# Substitutions in an antibody Fv modeled against SdhE

The target is the FAD assembly factor SdhE from Alphaproteobacteria.

Target sequence: MTEPIELKRKRLLYRSKYCGNKEMDLILGTFAERNLETLSELQLNRYDELIRTPDLDLYDWIIGRKPVPPEFDHDVMKLLQAFKFYVERSESY

Starting Fv, with heavy (HC) and light (LC) chains each numbered sequentially: VH: QVQLVQSGAEVKKPGASVKVSCKASGYSFDNYLIHWVRQAPGQGLEWMGWINPYLDVTNYTQMFQGRVTMTRDTSISTAYMEVSRLRSDDTAVYYCARPVPQQREHHSLDVWGKGTTVTVSS VL: QSALTQPPSASGSPGQSVTISCTGTSSDLDDDEPYSWYQQHPGKAPKLMIYEDSKRPSGVPDRFSGSKSGNTASLTVSGLQAEDEADYYCSSLTVDDKVVFGGGTKLTVL

The predicted pose of the binder on its target:
Amino acid sequence: MTEPIELKRKRLLYRSKYCGNKEMDLILGTFAERNLETLSELQLNRYDELIRTPDLDLYDWIIGRKPVPPEFDHDVMKLLQAFKFYVERSESY
Amino acid sequence: QVQLVQSGAEVKKPGASVKVSCKASGYSFDNYLIHWVRQAPGQGLEWMGWINPYLDVTNYTQMFQGRVTMTRDTSISTAYMEVSRLRSDDTAVYYCARPVPQQREHHSLDVWGKGTTVTVSS
Amino acid sequence: QSALTQPPSASGSPGQSVTISCTGTSSDLDDDEPYSWYQQHPGKAPKLMIYEDSKRPSGVPDRFSGSKSGNTASLTVSGLQAEDEADYYCSSLTVDDKVVFGGGTKLTVL
Repeated sequence: MTEPIELKRKRLLYRSKYCGNKEMDLILGTFAERNLETLSELQLNRYDELIRTPDLDLYDWIIGRKPVPPEFDHDVMKLLQAFKFYVERSESY
Repeated sequence: QVQLVQSGAEVKKPGASVKVSCKASGYSFDNYLIHWVRQAPGQGLEWMGWINPYLDVTNYTQMFQGRVTMTRDTSISTAYMEVSRLRSDDTAVYYCARPVPQQREHHSLDVWGKGTTVTVSS
Repeated sequence: QSALTQPPSASGSPGQSVTISCTGTSSDLDDDEPYSWYQQHPGKAPKLMIYEDSKRPSGVPDRFSGSKSGNTASLTVSGLQAEDEADYYCSSLTVDDKVVFGGGTKLTVL
């Protein structure tokens, strides 16, 4: 069954904010609040696939500690990597 | 090594409240949700909700609307679940559980407490 | 729970294989959500046997396998042993992030 785009945005926002470890909830939650409303459906699907990966791997890809796998090296990953300067100011959350 | 230790059995009368504790050890309490699941005698598993311990945010099943409260004390790595206005059909074993590590969206629960039996009778 | 449907019972003889199904029957379930499986012996807490449709936690023997096709997840227990006699529950997430369990299947080893 295909999920309506409005419901997908709500689900992705909720999972970004509340469903992982402390550091990744901060990073993904803040990113989602600022970006999910403007992402295309393709970009939402790419984001959905990313946040289903282990939080520790995703964190390492975002901060550049590990190389991004080719299947995830797309525009949404680049948006997340560019967002990383906000991570360095985590206390301002 | 990783474990969840639950408080002991409770016997309550209808209309009372019960608060069950779940003490975590062997891992970083702040980094994992705590789920609560109950099981009435002879019945299946029923998810009640989860708490995010570092944000103090909860997600409850709608069946328990207004009757369940999940809290925690991070200084002692302990989660709590309270059910108010108890009825006889709240008689169950109440479990706390933690998800598999490194899983954001999968609430696959790999560490379980032994359960707390709550009996509600006149 | 009506959202995930399991047969109430299953049986097999030692050494045989048994497959337990779990079918999502509600529009509240997303086809993309992974399934997990739990084993529960009487008086014990559930034990996670399968997550992400087909992955086994450490310590779960490889005679337990999981798969998913569409809205139906399957748990296969091969090489049945007496200790496999237990209740089995599937689980998944709704689109609004509630956990759902199937009604359970009692597996009897004959």

All structures and effects on binding are computed, and none has been tested experimentally.

## 1. LC S27T/L93F

Carrying LC S27T/L93F, the complex appears less stable than that of the template (the best design so far, here the starting Fv). In the template, LC S27 lies against target M1 and LC L93 grazes target R15. The variant has no reliable modeled placement, so the effects of the added methyl group and aromatic ring cannot be traced.

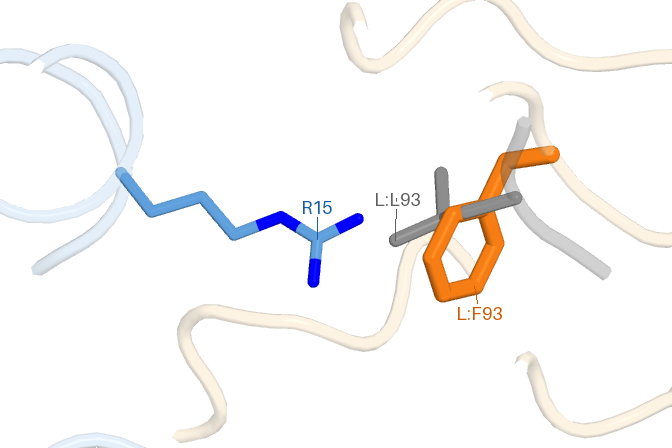
LC L93F near target R15, with the old side chain in gray, the new one in orange and target residues in blue. Throughout, dashed lines are the polar contacts of just the one model drawn; the discussion ignores those that don't recur across predictions.

## 2. HC E105V and LC T94E

Introducing HC E105V and LC T94E gives a large predicted improvement in binding. HC E105 lies against target R15 and R52 and forms a salt bridge with R52, whereas valine keeps only packing against R52. LC T94 brushes target R15, and its replacement makes no lasting contact. The salt bridge seems dispensable, but the contacts do not explain the gain or assign it to either substitution. This variant becomes the template.

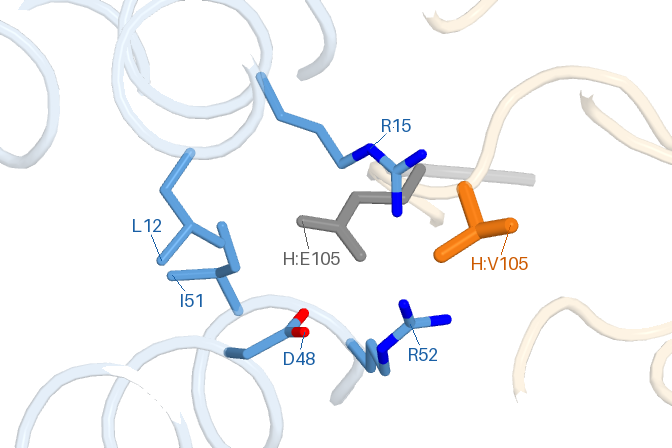
HC E105V with target R15, I51 and R52.

## 3. LC D31E

With LC D31E in place, the binder is predicted to roughly match the template. Both acidic side chains only skim target M1, so lengthening this CDR-L1 residue appears to add nothing. The template is unchanged.

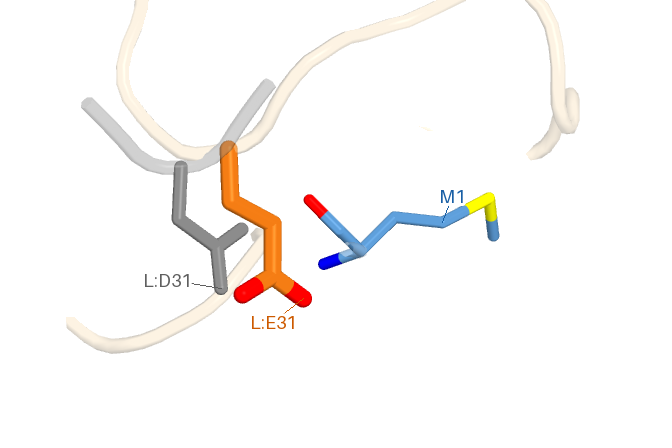
LC D31E beside target M1.

## 4. LC D97S

The binder carrying LC D97S outperforms the template in predicted binding. In CDR-L3, aspartate forms a salt bridge with target R15, while serine hydrogen-bonds to R15 and also rests against target Y14. A small neutral hydroxyl may fit better between these neighboring helix residues.

Other contacts shift too. LC D30 gains a salt bridge with target R15 and leaves the like-charged target E3, and HC V105 moves from target R52 to R15 and C19. The substitution is carried forward.

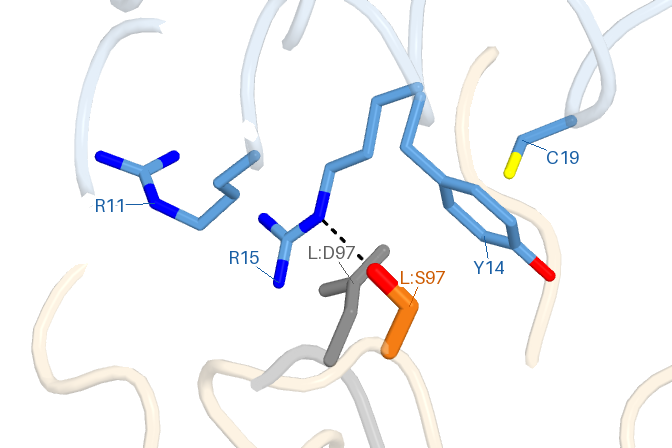
LC D97S with target R11, Y14, R15 and C19.

## 5. HC L55R and LC D32L/E33Y

For HC L55R with LC D32L/E33Y, predicted binding deteriorates sharply. In the template, HC L55 lies against target Y18, and both LC acids contact target R52, E33 through a salt bridge. The variant cannot be placed with confidence. Charging a hydrophobic contact and removing acids from a basic patch are both plausible causes. The template stands.

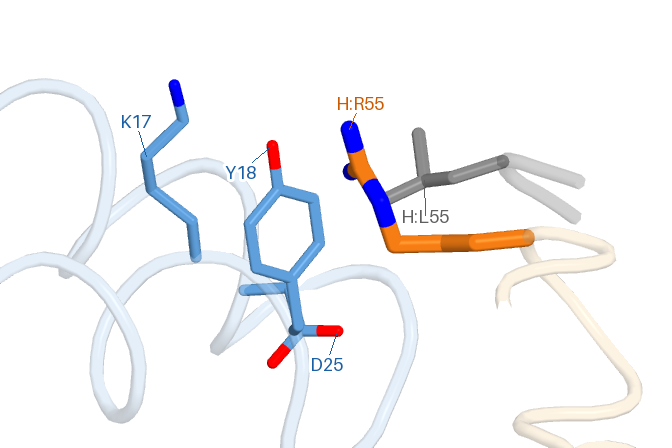
HC L55R near target K17, Y18 and D25.

## 6. LC D96F

The sequence containing LC D96F is predicted to bind much more loosely than the template. The aspartate has no persistent target contact, while phenylalanine settles against target L7, K10, R11 and Y14. However, the hydrogen bonds to target R15 from the LC E94 and V95 backbones and from LC S97 disappear. Accommodating the ring probably shifts CDR-L3 at a cost greater than the packing gained. The substitution is dropped.

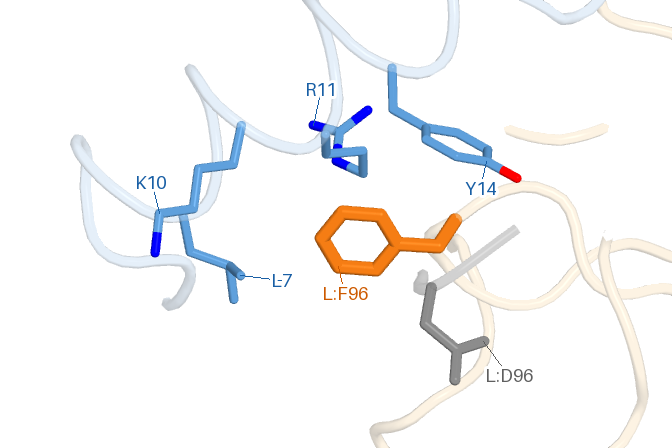
LC D96F with target L7, K10, R11 and Y14.

## 7. HC N31W/Y54Q/T58P

Carrying HC N31W/Y54Q/T58P, the modeled complex appears far less stable. In the template, HC N31 contacts target N21 and hydrogen-bonds to the K22 backbone, HC Y54 lies against target K22, and HC T58 grazes target Y14. No dependable arrangement emerges for the variant. Tryptophan may crowd the target loop, glutamine removes an aromatic surface and proline may strain CDR-H2, but these effects cannot be separated. The template is kept.

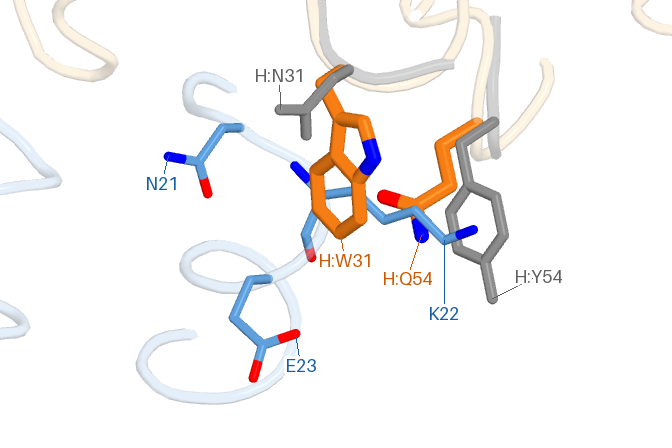
HC N31W/Y54Q near target N21, K22 and E23, with the variant laid onto the earlier design's pose.

## 8. HC R104S and LC S97D

Introducing HC R104S and LC S97D gives a steep predicted decline in binding. In CDR-H3, R104 forms salt bridges with target D25 and D55, hydrogen-bonds to the backbone of target R15 and S16, and lies against target L28 and I51. Serine has neither the reach nor the charge to do this, and LC S97D reverses the favorable change of step 4. Both likely contribute, although the variant's position on the target is uncertain. Neither is kept.

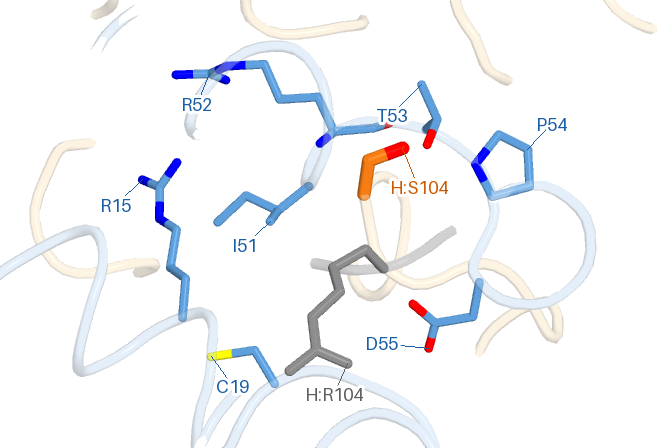
HC R104S near target R15, I51 and D55, with the variant laid onto the earlier design's pose.

## 9. HC R104K and LC L93I

With HC R104K and LC L93I in place, the binder is predicted to fall far short of the template, and its placement is unresolved. Lysine preserves the charge at HC 104 but lacks the broad guanidinium group that can engage target acids and backbone together. LC L93 has only slight contact with target R15, yet a branching change there could also matter. The template remains.

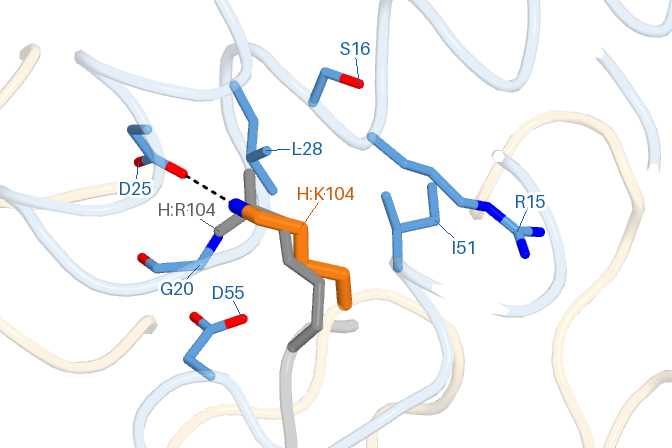
HC R104K with target R15, S16, D25 and D55.

## 10. HC L55I and LC L93F

The binder carrying HC L55I and LC L93F greatly underperforms the template in predicted binding. Both leucines, one against target Y18 and the other at the edge of target R15, give way to other hydrophobic residues, yet no credible complex results. Shape may therefore matter as well as hydrophobicity. LC L93F also accompanies the decline in step 1, but neither step isolates it. Both substitutions are discarded.

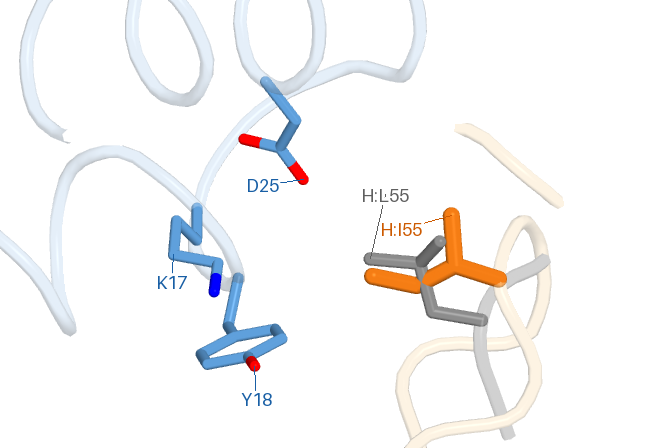
HC L55I near target K17, Y18 and D25.

## 11. HC N31S/L55D/T58V

For HC N31S/L55D/T58V, predicted binding deteriorates markedly. HC S31 only skims target G20, N21 and K22, without the asparagine's hydrogen bond to the K22 backbone. HC D55 retains little of the leucine's contact with target Y18, and HC V58 makes no stable contact. The unchanged HC N52 also loses its hydrogen bonds to target D25 and the Y18 backbone, suggesting a general loosening of CDR-H1 and CDR-H2. The template is retained.

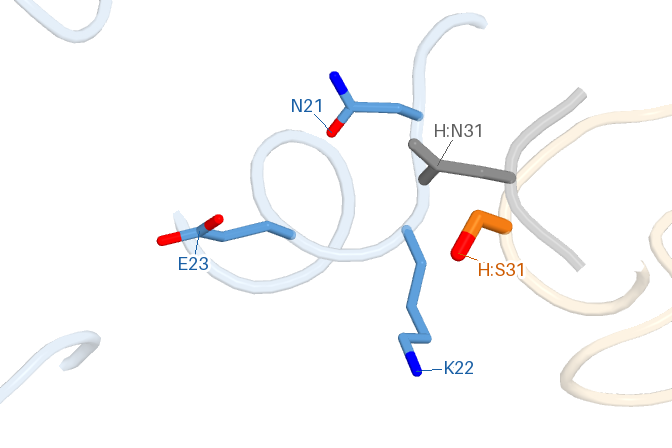
HC N31S with target N21, K22 and E23.

## 12. HC Q102E/R104K

The sequence containing HC Q102E/R104K is predicted to bind far more weakly. Lysine keeps the salt bridge to target D25 and the hydrogen bond to the R15 backbone, but loses the arginine's links to target D55 and S16. HC E102 merely brushes target P54, without the glutamine's backbone hydrogen bond to target D55, whose charge may repel it. Both substitutions thus appear to weaken the hold on D55, and neither is carried forward.

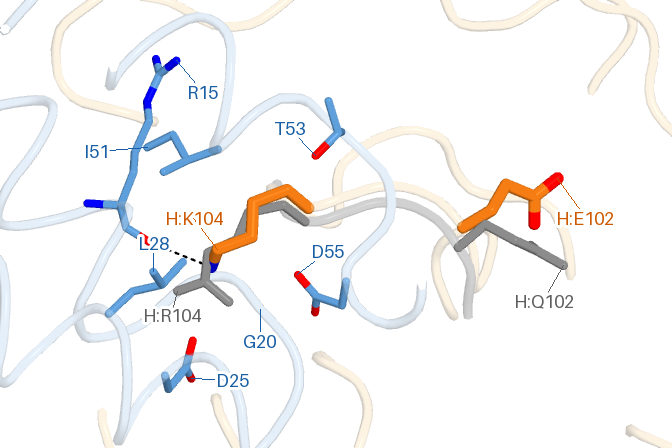
HC Q102E/R104K with target R15, D25 and D55.

## 13. LC P34Y

Carrying LC P34Y, the modeled complex appears less stable than the template's. Proline has no consistent target contact, and tyrosine adds only a marginal one with target R52. The contacts do not account for the decline, though proline may help shape CDR-L1 next to LC E33. The template keeps its proline.

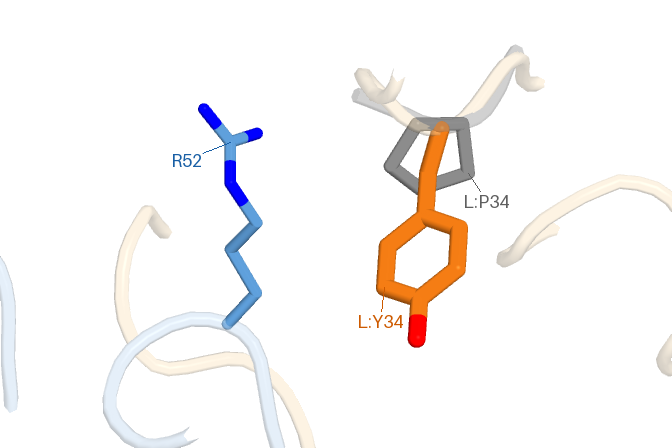
LC P34Y near target R52.

## 14. HC N52H/V105A/H107Q

Introducing HC N52H/V105A/H107Q gives a predicted improvement in binding. HC H52 keeps the hydrogen bond to target D25 and trades the one to the Y18 backbone for packing against that residue. HC A105 contacts target R52 instead of R15 and C19, while HC Q107 hydrogen-bonds to the target C19 backbone, where histidine made no lasting contact.

Elsewhere, HC D30 reaches target K22 and HC Q102 bonds to the target L56 backbone, although HC W50 leaves target Y14 and LC D30 loses its salt bridge with target R15. The new contacts plausibly outweigh the losses, but no single substitution can be credited. This variant becomes the template.

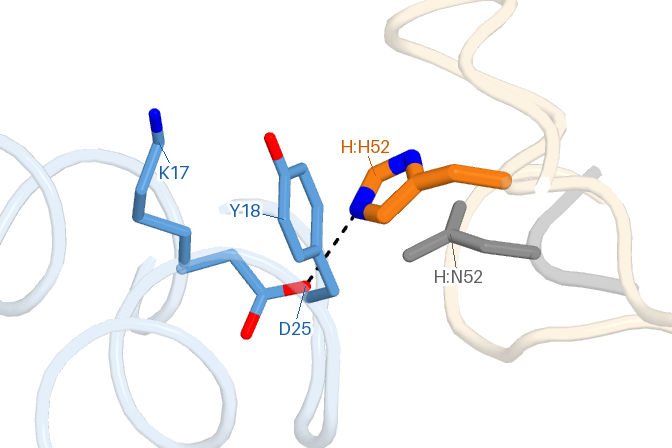
HC N52H with target K17, Y18 and D25.

## 15. LC D96F

With LC D96F in place, the binder is predicted to perform far worse than the new template. Here the aspartate already touches target Y14, and phenylalanine extends that contact to target K10. LC V95 loses its backbone hydrogen bond to target R15, as in step 6, which supports the inference that the ring disturbs CDR-L3. The substitution is not kept.

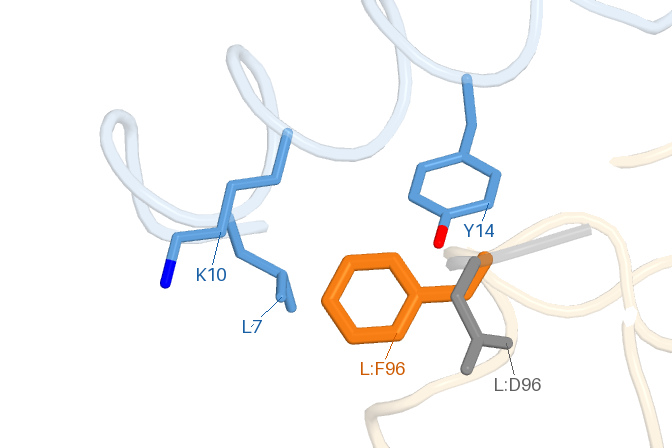
LC D96F with target L7, K10 and Y14.

## 16. HC L55K and LC D96F/S97A

The binder carrying HC L55K and LC D96F/S97A falls well below the template in predicted binding. HC K55 stays against target Y18 and adds a hydrogen bond to the K17 backbone. LC F96 spreads over target L7, K10 and Y14, while LC A97 keeps the Y14 contact but lacks the hydroxyl that bonds to target R15. Since LC D96F alone causes a large decline, the other effects are unresolved. The template stands.

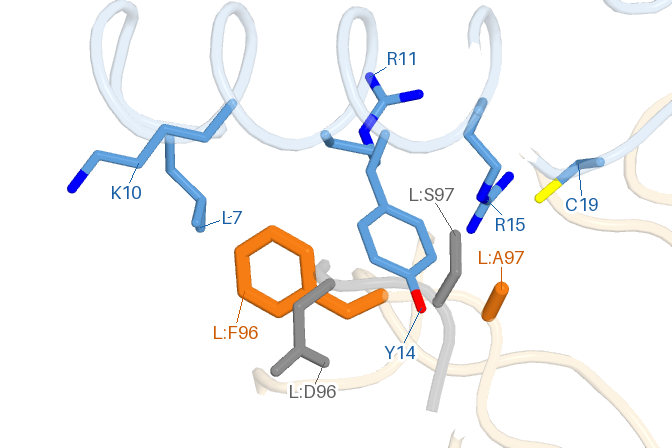
LC D96F/S97A with target K10, Y14 and R15.

## 17. LC L93Y/D96F

For LC L93Y/D96F, predicted binding deteriorates greatly. LC L93 lies against target R15 in this template, and tyrosine gives up that contact. LC F96 again meets target K10 and Y14, while HC D30 leaves target K22 and HC Q102 loses its bond to the target L56 backbone. The tyrosine does not rescue LC D96F, and neither is retained.

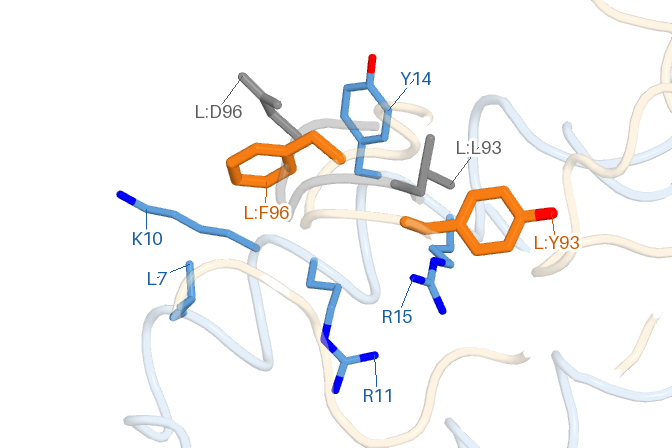
LC L93Y/D96F with target K10, Y14 and R15.

## 18. HC V57I and LC D31L/V95I

The sequence containing HC V57I and LC D31L/V95I is predicted to bind much more loosely. HC I57 contacts target Y18 as valine does, and LC I95 preserves the contacts with target K10, R11 and R15 while adding L7. LC L31 exchanges a hydrogen bond to the target M1 backbone for packing against target E3 and R11. Leucine may be poorly suited to that charged surface, but the contacts do not explain so large a decline. The template is unchanged.

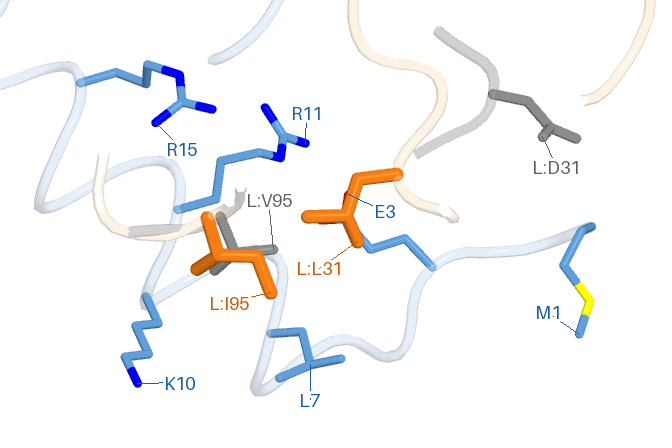
LC D31L/V95I with target M1, E3, L7, R11 and R15.

## Best design and target preferences

The best design is that of step 14, carrying HC N52H/E105A/H107Q and LC T94E/D97S relative to the start. It has a confidently modeled interface and is predicted to bind far better than the starting Fv.

Best design: VH: QVQLVQSGAEVKKPGASVKVSCKASGYSFDNYLIHWVRQAPGQGLEWMGWIHPYLDVTNYTQMFQGRVTMTRDTSISTAYMEVSRLRSDDTAVYYCARPVPQQRAHQSLDVWGKGTTVTVSS VL: QSALTQPPSASGSPGQSVTISCTGTSSDLDDDEPYSWYQQHPGKAPKLMIYEDSKRPSGVPDRFSGSKSGNTASLTVSGLQAEDEADYYCSSLEVDSKVVFGGGTKLTVL

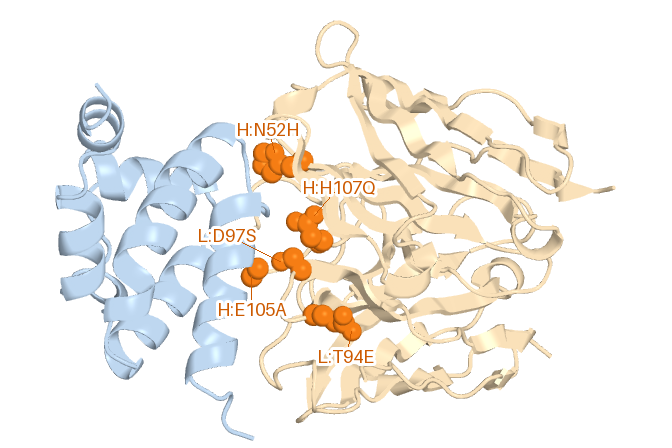
The whole final complex, with the target in pale blue, the binder in pale orange and side chains that differ from the start as orange spheres.

The predictions favor arginine at HC 104, bridging target D25 and D55 and bonding to the R15 and S16 backbone. Around it, they favor glutamine at HC 102 and 107 for backbone hydrogen bonds, and a small nonpolar residue at HC 105. Target Y18 is met by aromatic and aliphatic side chains at HC W50, H52, L55 and V57, and target K22 by HC D30, N31 and Y54. Substitutions at these positions come only in combinations, so individual preferences are inferred.

On the basic surface of target R11, R15 and R52, the models favor an acid at LC 33 and a CDR-L3 that keeps its hydrogen bonds to R15. Serine at LC 97 is the one individually demonstrated predicted gain.

The predictions argue most directly against phenylalanine at LC 96 and tyrosine at LC 34, and less directly against replacing HC R104, HC L55 or LC L93. Added bulk is disfavored where it costs existing hydrogen bonds, even if it touches more of the target.